Biochemist: The target is a carbohydrate-binding protein from Bacteroidota, possibly just one domain of it, and the binder is a nanobody.

The target sequence is MSGVQTENCSEGGLNVGWIDAGDWMAYNSINFPASGTYRIEYRVASISGATLSSDLNSGSIQLGQVTIPATGGWQNWTTVSQTVTINAGTYNFGIYAVTGGWNINWFKIYQ

The starting nanobody is QVQLVESGGGLVQPGGSLRLSCAASGFTVSDYAMAWFRQAPGKEREGVSWLLFGGYPPTYVDSVKDRFTISRHNANNTVYLQMNMLKPEDTAIYYCAALSRPILFRSGRGYQYWGQGTQVTVSS

In silico complex, binder last:
């Protein structure tokens, strides 16, 4: 990981534990400067595995689901990702708990 | 000191309306995630409506969608819940909750501050 990667990503320091189904984390004013393909990474932990989904503008634009594997511990972090096509713009970005039983440390968005 | 005070509850007939108020002191409501929860007799507390910080649209549990409207009035530091087309199953103690993080928790776990509640009774 070089400083170039950190310059190309939007990082949200969530540090949220014991996420239950239906919990929703939201961020204002996330800018996607160009239309095209983006990769979104999530740093997560789950003893038994879980599913998250992400969205723009409070669910108006669904970005899809991402599987969180069983990592065997609440602090056994792994990185999961999704690849999405997004039109240029500034959006509210949401991370939604399809199922509970996970922790999230951060997310990053790459072009 | 942070305080949340609910008011506006009461007895109403089915089909009627009530407006609940949650007056906040010790913080600015536009800077906090605000929510309404309710607890019917013998049931677990459940979320009703949520407001994240400014710029996000309100959300609702499906059973109250299109009947309840949550709003924020910054000048008097108050959050409202307008309840229309009330049904007997809406009978509950309604609680206002607040959190300084931009997170909607569907359950009551994670909210920092709670009011004492206001009773809503819907019966003929």
């Amino acid at each position: 990981m070089s400083g170039v990667q950190t310059e190309n990503c939007s990082e949200g320091g969530l540090n949220v534990g014991w996420i239950d189904a239906g919990d929703w984390m939201a961020y204002n004013s996330i800018n996607f400067p160009a239309s095209g393909t983006y990769r979104i990474e999530y740093r997560v932990a789950s003893i038994s595995g879980a599913t998250l989904s992400s969205d723009l503008n409070s669910g108006s634009i669904q970005l899809g689901q991402v599987t969180i594997p069983a990592t065997g511990g609440w602090q056994n972090w792994t990185t999961v990702s999704q690849t999405v096509t997004i039109n240029a713009g500034t959006y509210n970005f949401g991370i939604y708990a399809v199922t509970g039983g996970w922790n999230i440390n951060w997310f990053k968005i790459y072009q | 000191q942070v305080q949340l005070v609910e008011s506006g509850g009461g007895l109403v007939q089915p089909g009627g309306s009530l407006r609940l108020s949650c007056a906040a002191s010790g913080f600015t409501v536009s800077d906090y995630a605000m929510a309404w929860f309710r607890q019917a007799p013998g049931k677990e507390r459940e979320g009703v409506s949520w407001l994240l910080f400014g710029g996000y649209p309100p959300t609702y549990v499906d059973s109250v969608k299109d009947r309840f409207t949550i709003s924020r009035h910054n000048a008097n530091n108050t959050v409202y819940l307008q309840m229309n087309m009330l049904k007997p199953e809406d009978t509950a103690i309604y609680y206002c909750a607040a959190l300084s993080r931009p997170i909607l928790f569907r359950s009551g776990r994670g909210y920092q501050y709670w009011g004492q509640g206001t009773q809503v009774t819907v019966s003929s």

Numbering runs sequentially along each chain, with no antibody scheme. What is the site like?

Structural biologist: It centers on a strand of the target, Gly22 to Tyr27, flanked by loop residues including Val16 to Ala21, Asn28, Ser58 and Asn92. The nanobody meets it with CDR2 and CDR3. All the structures and outcomes here are computed, and none is confirmed by experiment.

Biochemist: The first step mutates the nanobody with Phe53Leu + Leu104Pro. What happens?

Structural biologist: The variant is predicted to bind more weakly than the start, which remains the running best. Originally, Phe53 in CDR2 rests against the target's Asn28, while Leu104 in CDR3 touches the target's Trp24 and pairs with it backbone to backbone. The variant has no reliable pose. Proline lacks an amide hydrogen and could spoil that pairing, but either mutation may be responsible.

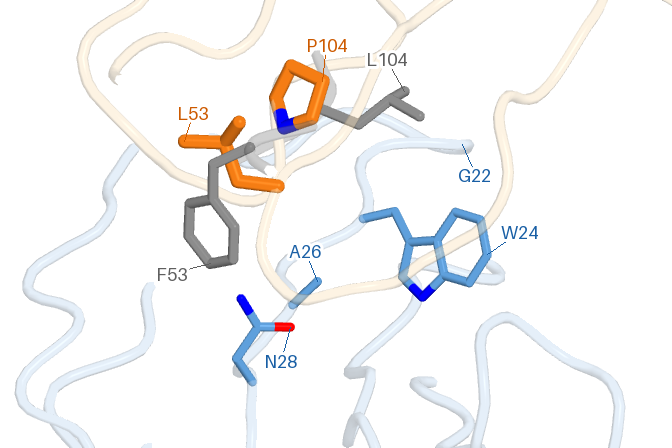
Leu104Pro and Phe53Leu, overlaid on the earlier pose near the target's Trp24 and Asn28, with old side chains gray, new ones orange and target residues blue. The close-ups each come from a single predicted structure, whose polar contacts are dashed; the discussion ignores those that don't recur across predictions.

Biochemist: What about Tyr56Leu?

Structural biologist: It probably binds more weakly, though the prediction leaves some doubt, and it is not kept. Tyr56 in CDR2 lies against the target's Ala26, Asn28 and Asn92. Leucine's placement is uncertain, but it may cover that patch less well than a broad, flat ring.

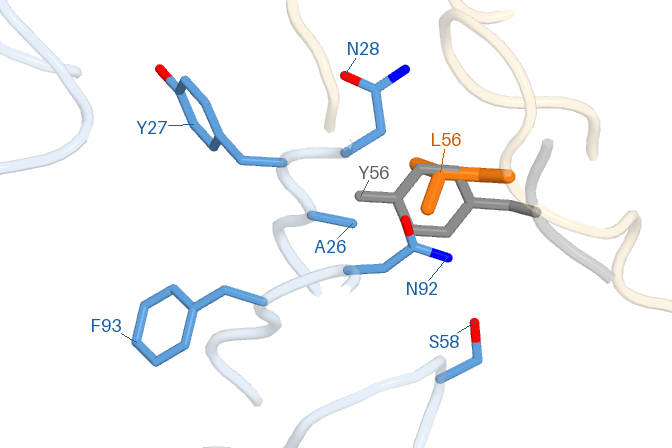
Tyr56Leu beside the target's Ala26, Asn28 and Asn92.

Biochemist: And Tyr56Phe + Leu104Tyr?

Structural biologist: Weaker binding is predicted, so the start stays. Position 56 keeps its ring but loses its hydroxyl, and a bulkier residue replaces the leucine lying on the target's Trp24. Without a dependable model of the complex, I can't separate the effects.

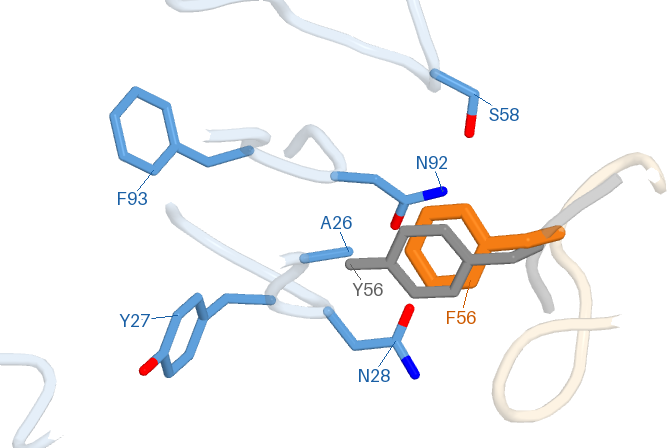
Tyr56Phe, overlaid on the earlier pose, with the target's Ala26, Asn28 and Asn92.

Biochemist: How does Tyr56Arg do?

Structural biologist: It is predicted to bind more weakly than the running best. No clear binding arrangement emerges. A flexible, charged chain is plausibly a poor substitute for a ring on the uncharged patch formed by the target's Ala26, Asn28 and Asn92.

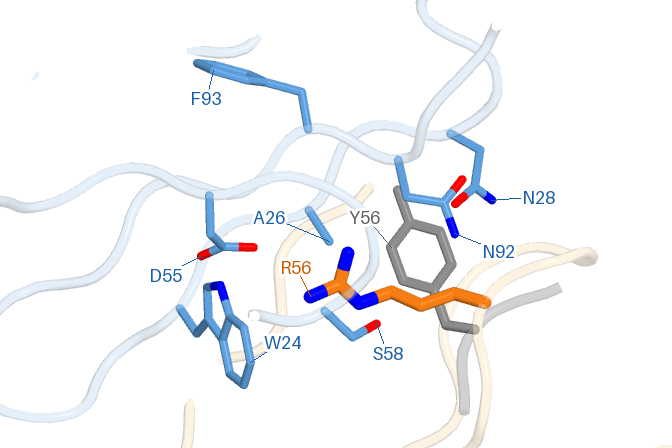
Tyr56Arg among the target's Trp24, Ala26, Asn28 and Asn92.

Biochemist: What does Phe105His do?

Structural biologist: It weakens predicted binding and is dropped. Phe105 in CDR3 sits against the target's Val16 and Asp23, and the histidine variant can't be placed with confidence. Its smaller, more polar ring may give up that packing without gaining anything in return.

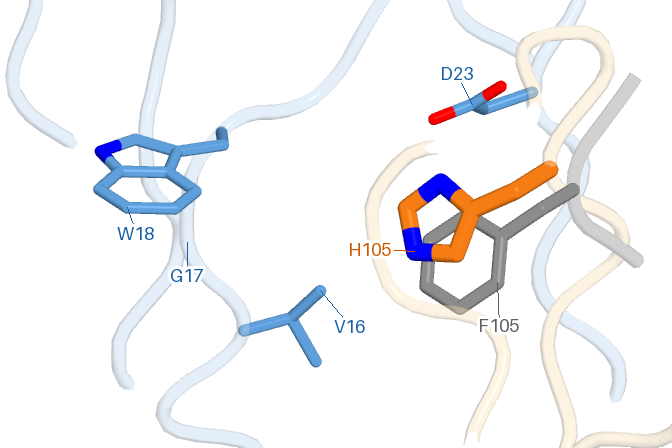
Phe105His near the target's Val16 and Asp23.

Biochemist: And Arg109His?

Structural biologist: Predicted binding is about unchanged, so the running best keeps arginine. Arg109 in CDR3 forms a salt bridge with the target's Asp20. Histidine instead leans on the target's Trp18 and hydrogen-bonds to its backbone, while the binder's Ser107 picks up a hydrogen bond to Asp20. These contacts seem to make up for the lost bridge.

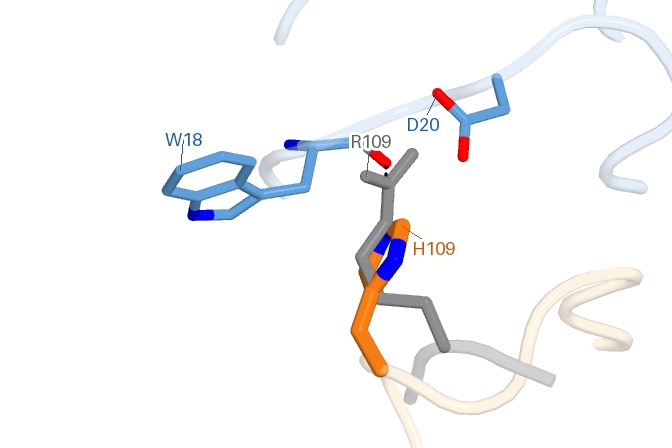
Arg109His with the target's Trp18 and Asp20.

Biochemist: What comes of Arg101Ile?

Structural biologist: The variant is expected to bind more weakly and is set aside. Arg101 in CDR3 hydrogen-bonds to the backbone of the target's Leu14, which isoleucine's side chain cannot do. The new pose is too uncertain to say whether that loss matters or isoleucine's shape does.

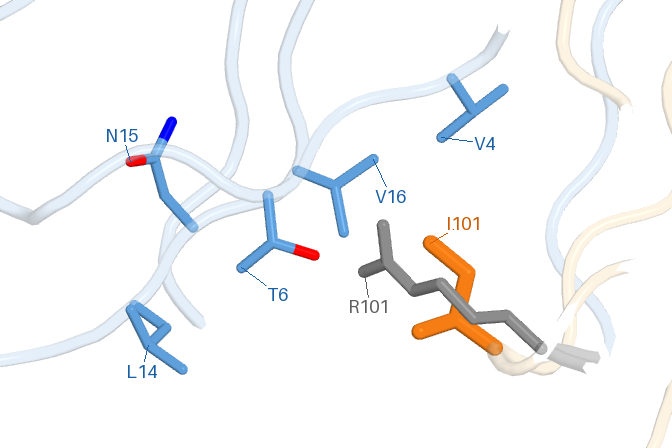
Arg101Ile near the target's Leu14, Asn15 and Val16.

Biochemist: How about Gly55Arg + Arg109Asp?

Structural biologist: This pair is predicted to bind more weakly, leaving the running best as it is. Gly55 in CDR2 only grazes the target's Asn92, and the variant yields no trustworthy pose. Aspartate at 109 would turn attraction to the target's Asp20 into repulsion, though replacing a flexible glycine could also hurt.

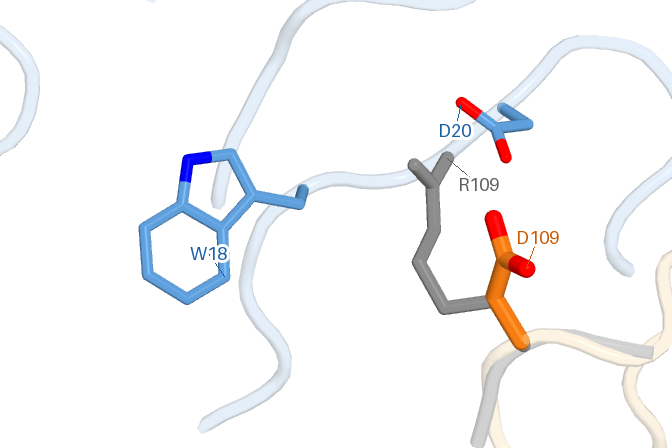
Arg109Asp, overlaid on the earlier pose, with the target's Trp18 and Asp20.

Biochemist: And Phe53Gly + Arg106Tyr?

Structural biologist: The prediction is weaker binding, and neither is kept. Glycine removes the ring that touches the target's Asn28. Arg106 in CDR3 lies along the target's Gly22 and uses its backbone to hydrogen-bond to Asp23, and a rigid ring may fit there less well. The variant's position is unresolved, as is each mutation's share.

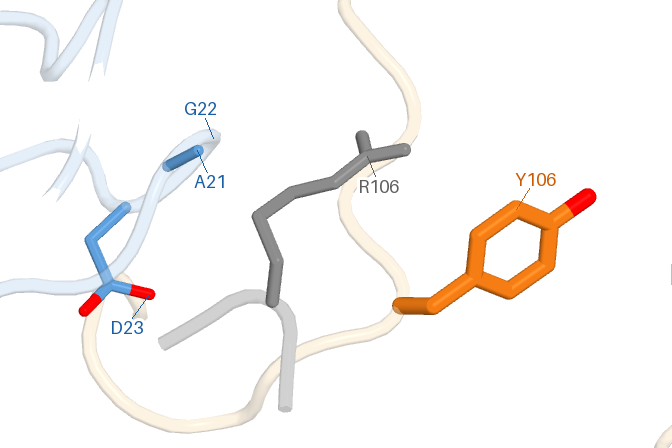
Arg106Tyr beside the target's Ala21, Gly22 and Asp23.

Biochemist: What about Tyr56Leu + Pro102Leu?

Structural biologist: Together they are predicted to bind more weakly than the start. Pro102 in CDR3 makes a main-chain hydrogen bond with the target's Ala26, and I can't tell whether it survives, because the complex is poorly defined. Tyr56Leu already looks doubtful alone, so this says little about position 102.

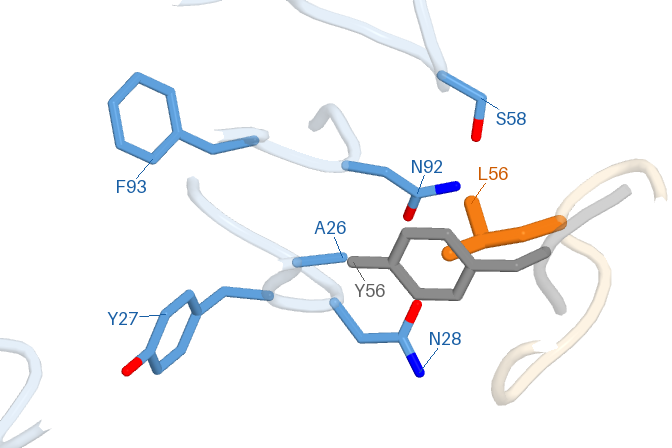
Tyr56Leu, overlaid on the earlier pose, near the target's Ala26, Asn28 and Asn92.

Biochemist: What is the outcome of Gly54Arg?

Structural biologist: Predicted binding weakens, so glycine stays. The backbone of Gly54 in CDR2 hydrogen-bonds to the target's Asn28, and the variant finds no convincing pose. Glycine allows backbone angles that other residues resist, so arginine may distort the loop.

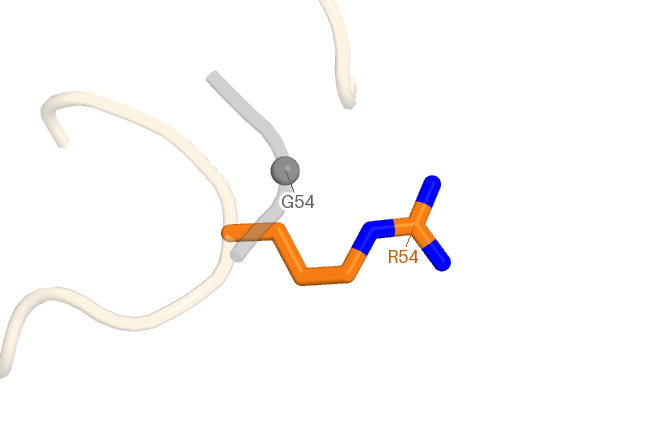
Gly54Arg, with no target residue close enough to be drawn.

Biochemist: And Arg106Asp?

Structural biologist: That variant is computed to bind more weakly and is rejected. Arginine's backbone bond to the target's Asp23 could in principle survive, though the model is too unsure to show it. More likely, aspartate loses the packing on the target's Gly22 and brings negative charge to an already acidic patch.

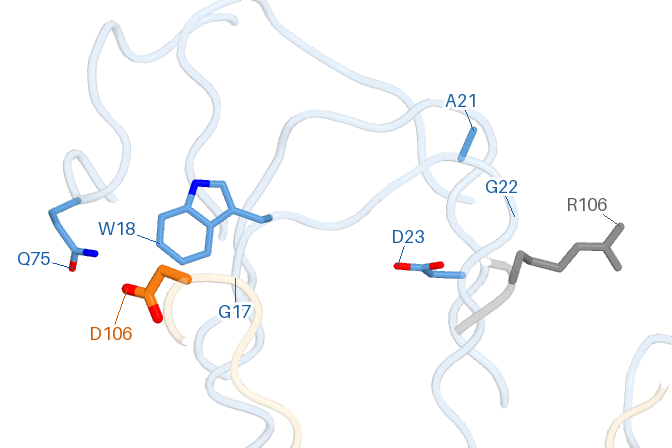
Arg106Asp, overlaid on the earlier pose, with the target's Ala21, Gly22 and Asp23.

Biochemist: How does Arg101Leu + Phe105Arg fare?

Structural biologist: It is predicted to bind more tightly and becomes the running best. Where Phe105 simply packs, Arg105 forms a salt bridge with the target's Asp23 and hydrogen-bonds to the backbone of Gly17 and Trp18. Leu101 gives up the bond to the target's Leu14 and only brushes it. Elsewhere, the binder's Ser107 gains a hydrogen bond to Asp20, and Phe53 comes off Asn28. Arginine's reach and charge, which histidine cannot match, offer a plausible explanation, but neither mutation is tested alone.

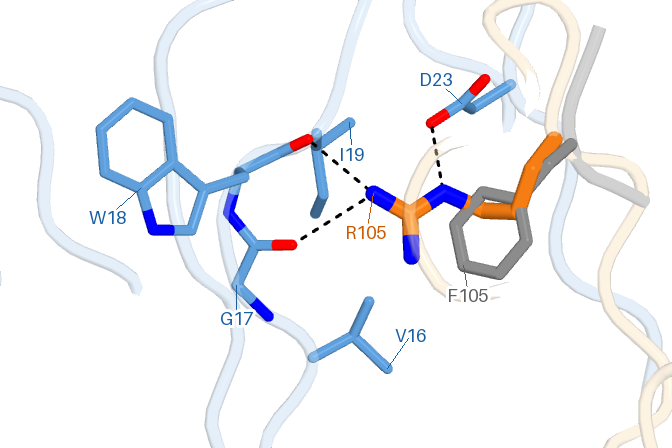
Phe105Arg with the target's Gly17, Trp18 and Asp23.

Biochemist: On that design, what does Pro102Asn do?

Structural biologist: The variant is predicted to bind far more tightly, and it takes over as the running best. Proline and asparagine both pack on the target's Ala26 and pair with its backbone, so the contacts don't explain the gain. Perhaps releasing proline's constraint lets CDR3 settle better along the strand.

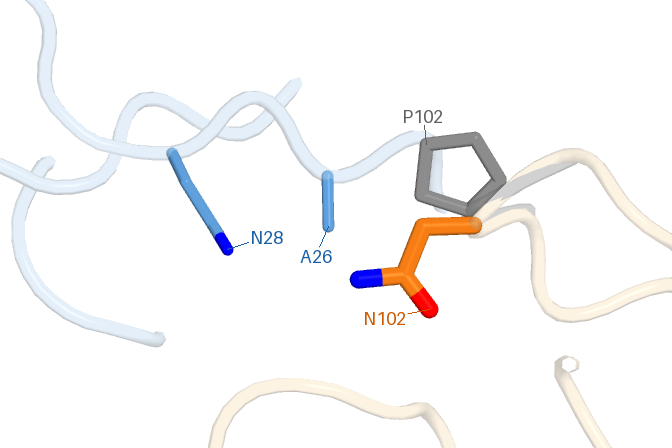
Pro102Asn beside the target's Ala26 and Asn28.

Biochemist: And Gly108Ala?

Structural biologist: Predicted binding tightens, and alanine joins the running best. Neither residue at this CDR3 position makes lasting contact with the target, so any effect is presumably indirect. Alanine restricts the backbone and might help hold the loop in shape.

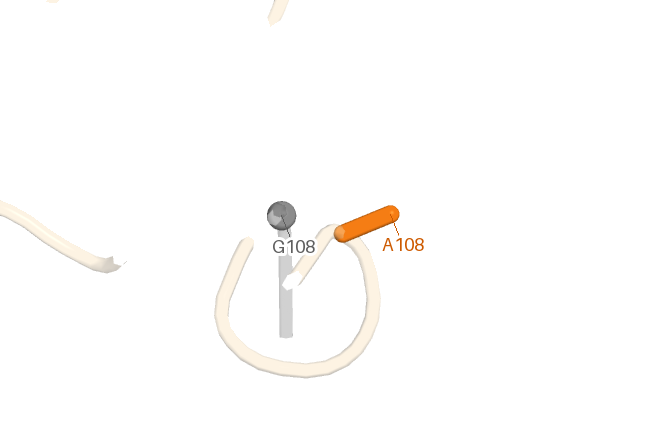
Gly108Ala, with no target residue near enough to show.

Biochemist: What about Tyr56Arg + Leu101Val?

Structural biologist: That is predicted to bind far more weakly and is discarded. In the running best, Tyr56 covers the target's Trp24, Ala26, Asn28 and Asn92, and hydrogen-bonds to Asn28. Arginine retains only the Trp24 contact. Valine loses Leu101's faint touch on the target's Val16. Position 56 is the likelier cause, since arginine there also fares poorly alone, but valine may contribute.

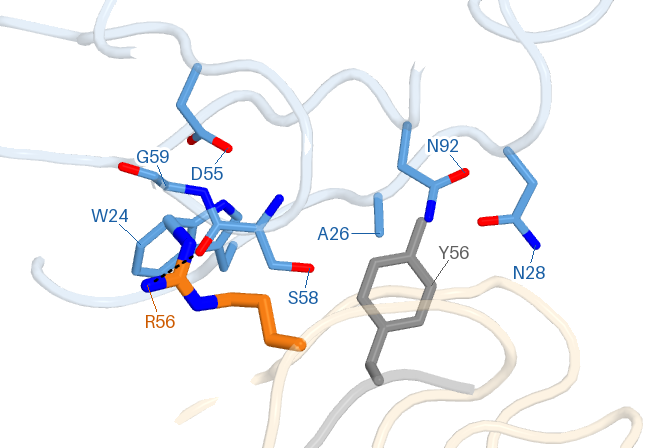
Tyr56Arg with the target's Trp24, Ala26, Asn28 and Asn92.

Biochemist: And Tyr56Phe + Leu104Tyr on the current running best?

Structural biologist: Far weaker binding is predicted, and the pair is not kept. Phe56 preserves tyrosine's packing but loses the hydrogen bond to the target's Asn28. Tyr104 keeps the backbone pairing with the target's Trp24 and adds packing on it, while the binder's Asn102 stops packing on Ala26. The missing hydroxyl, a shift in CDR3, or both could be responsible.

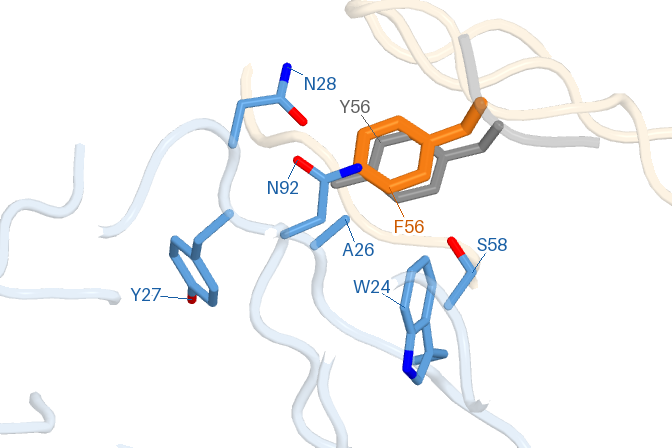
Tyr56Phe against the target's Trp24, Ala26, Asn28 and Asn92.

Biochemist: Which design is best overall?

Structural biologist: The one carrying Arg101Leu + Pro102Asn + Phe105Arg + Gly108Ala. It is predicted to bind far more tightly than the start, with a confidently modelled interface.

Its sequence is QVQLVESGGGLVQPGGSLRLSCAASGFTVSDYAMAWFRQAPGKEREGVSWLLFGGYPPTYVDSVKDRFTISRHNANNTVYLQMNMLKPEDTAIYYCAALSLNILRRSARGYQYWGQGTQVTVSS

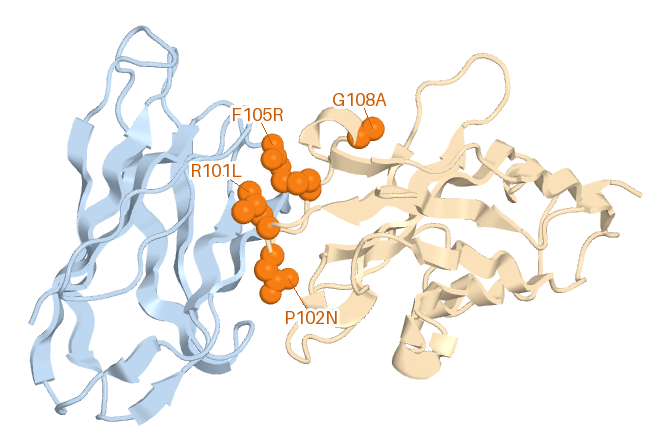
The whole final complex, with the target pale blue, the binder pale orange and side chains that differ from the start as orange spheres.

Biochemist: So what does this target want from a binder?

Structural biologist: The predictions favor a CDR3 that pairs with the target's strand, through the backbones of Asn102 with Ala26 and Leu104 with Trp24. Between them, hydrophobic Ile103 rests on the target's Val16 and Met25. Asparagine is preferred to proline at 102, and alanine to glycine at 108.

The target's acidic patch suits long, positive side chains: Arg105 at Asp23, Arg106 along Gly22, and Arg109 at Asp20 and Trp18, although histidine does about as well at 109 in the starting design. In CDR2, Leu52 lies on the target's Trp24, and the predictions favor glycine at 54 and tyrosine at 56, with a ring for packing and a hydroxyl for Asn28.

They argue against arginine at 54 or 56, isoleucine at 101, histidine at 105, aspartate at 106 and probably leucine at 56. Aspartate at 109, and proline or tyrosine at 104, also look best avoided, though those appear only alongside other mutations.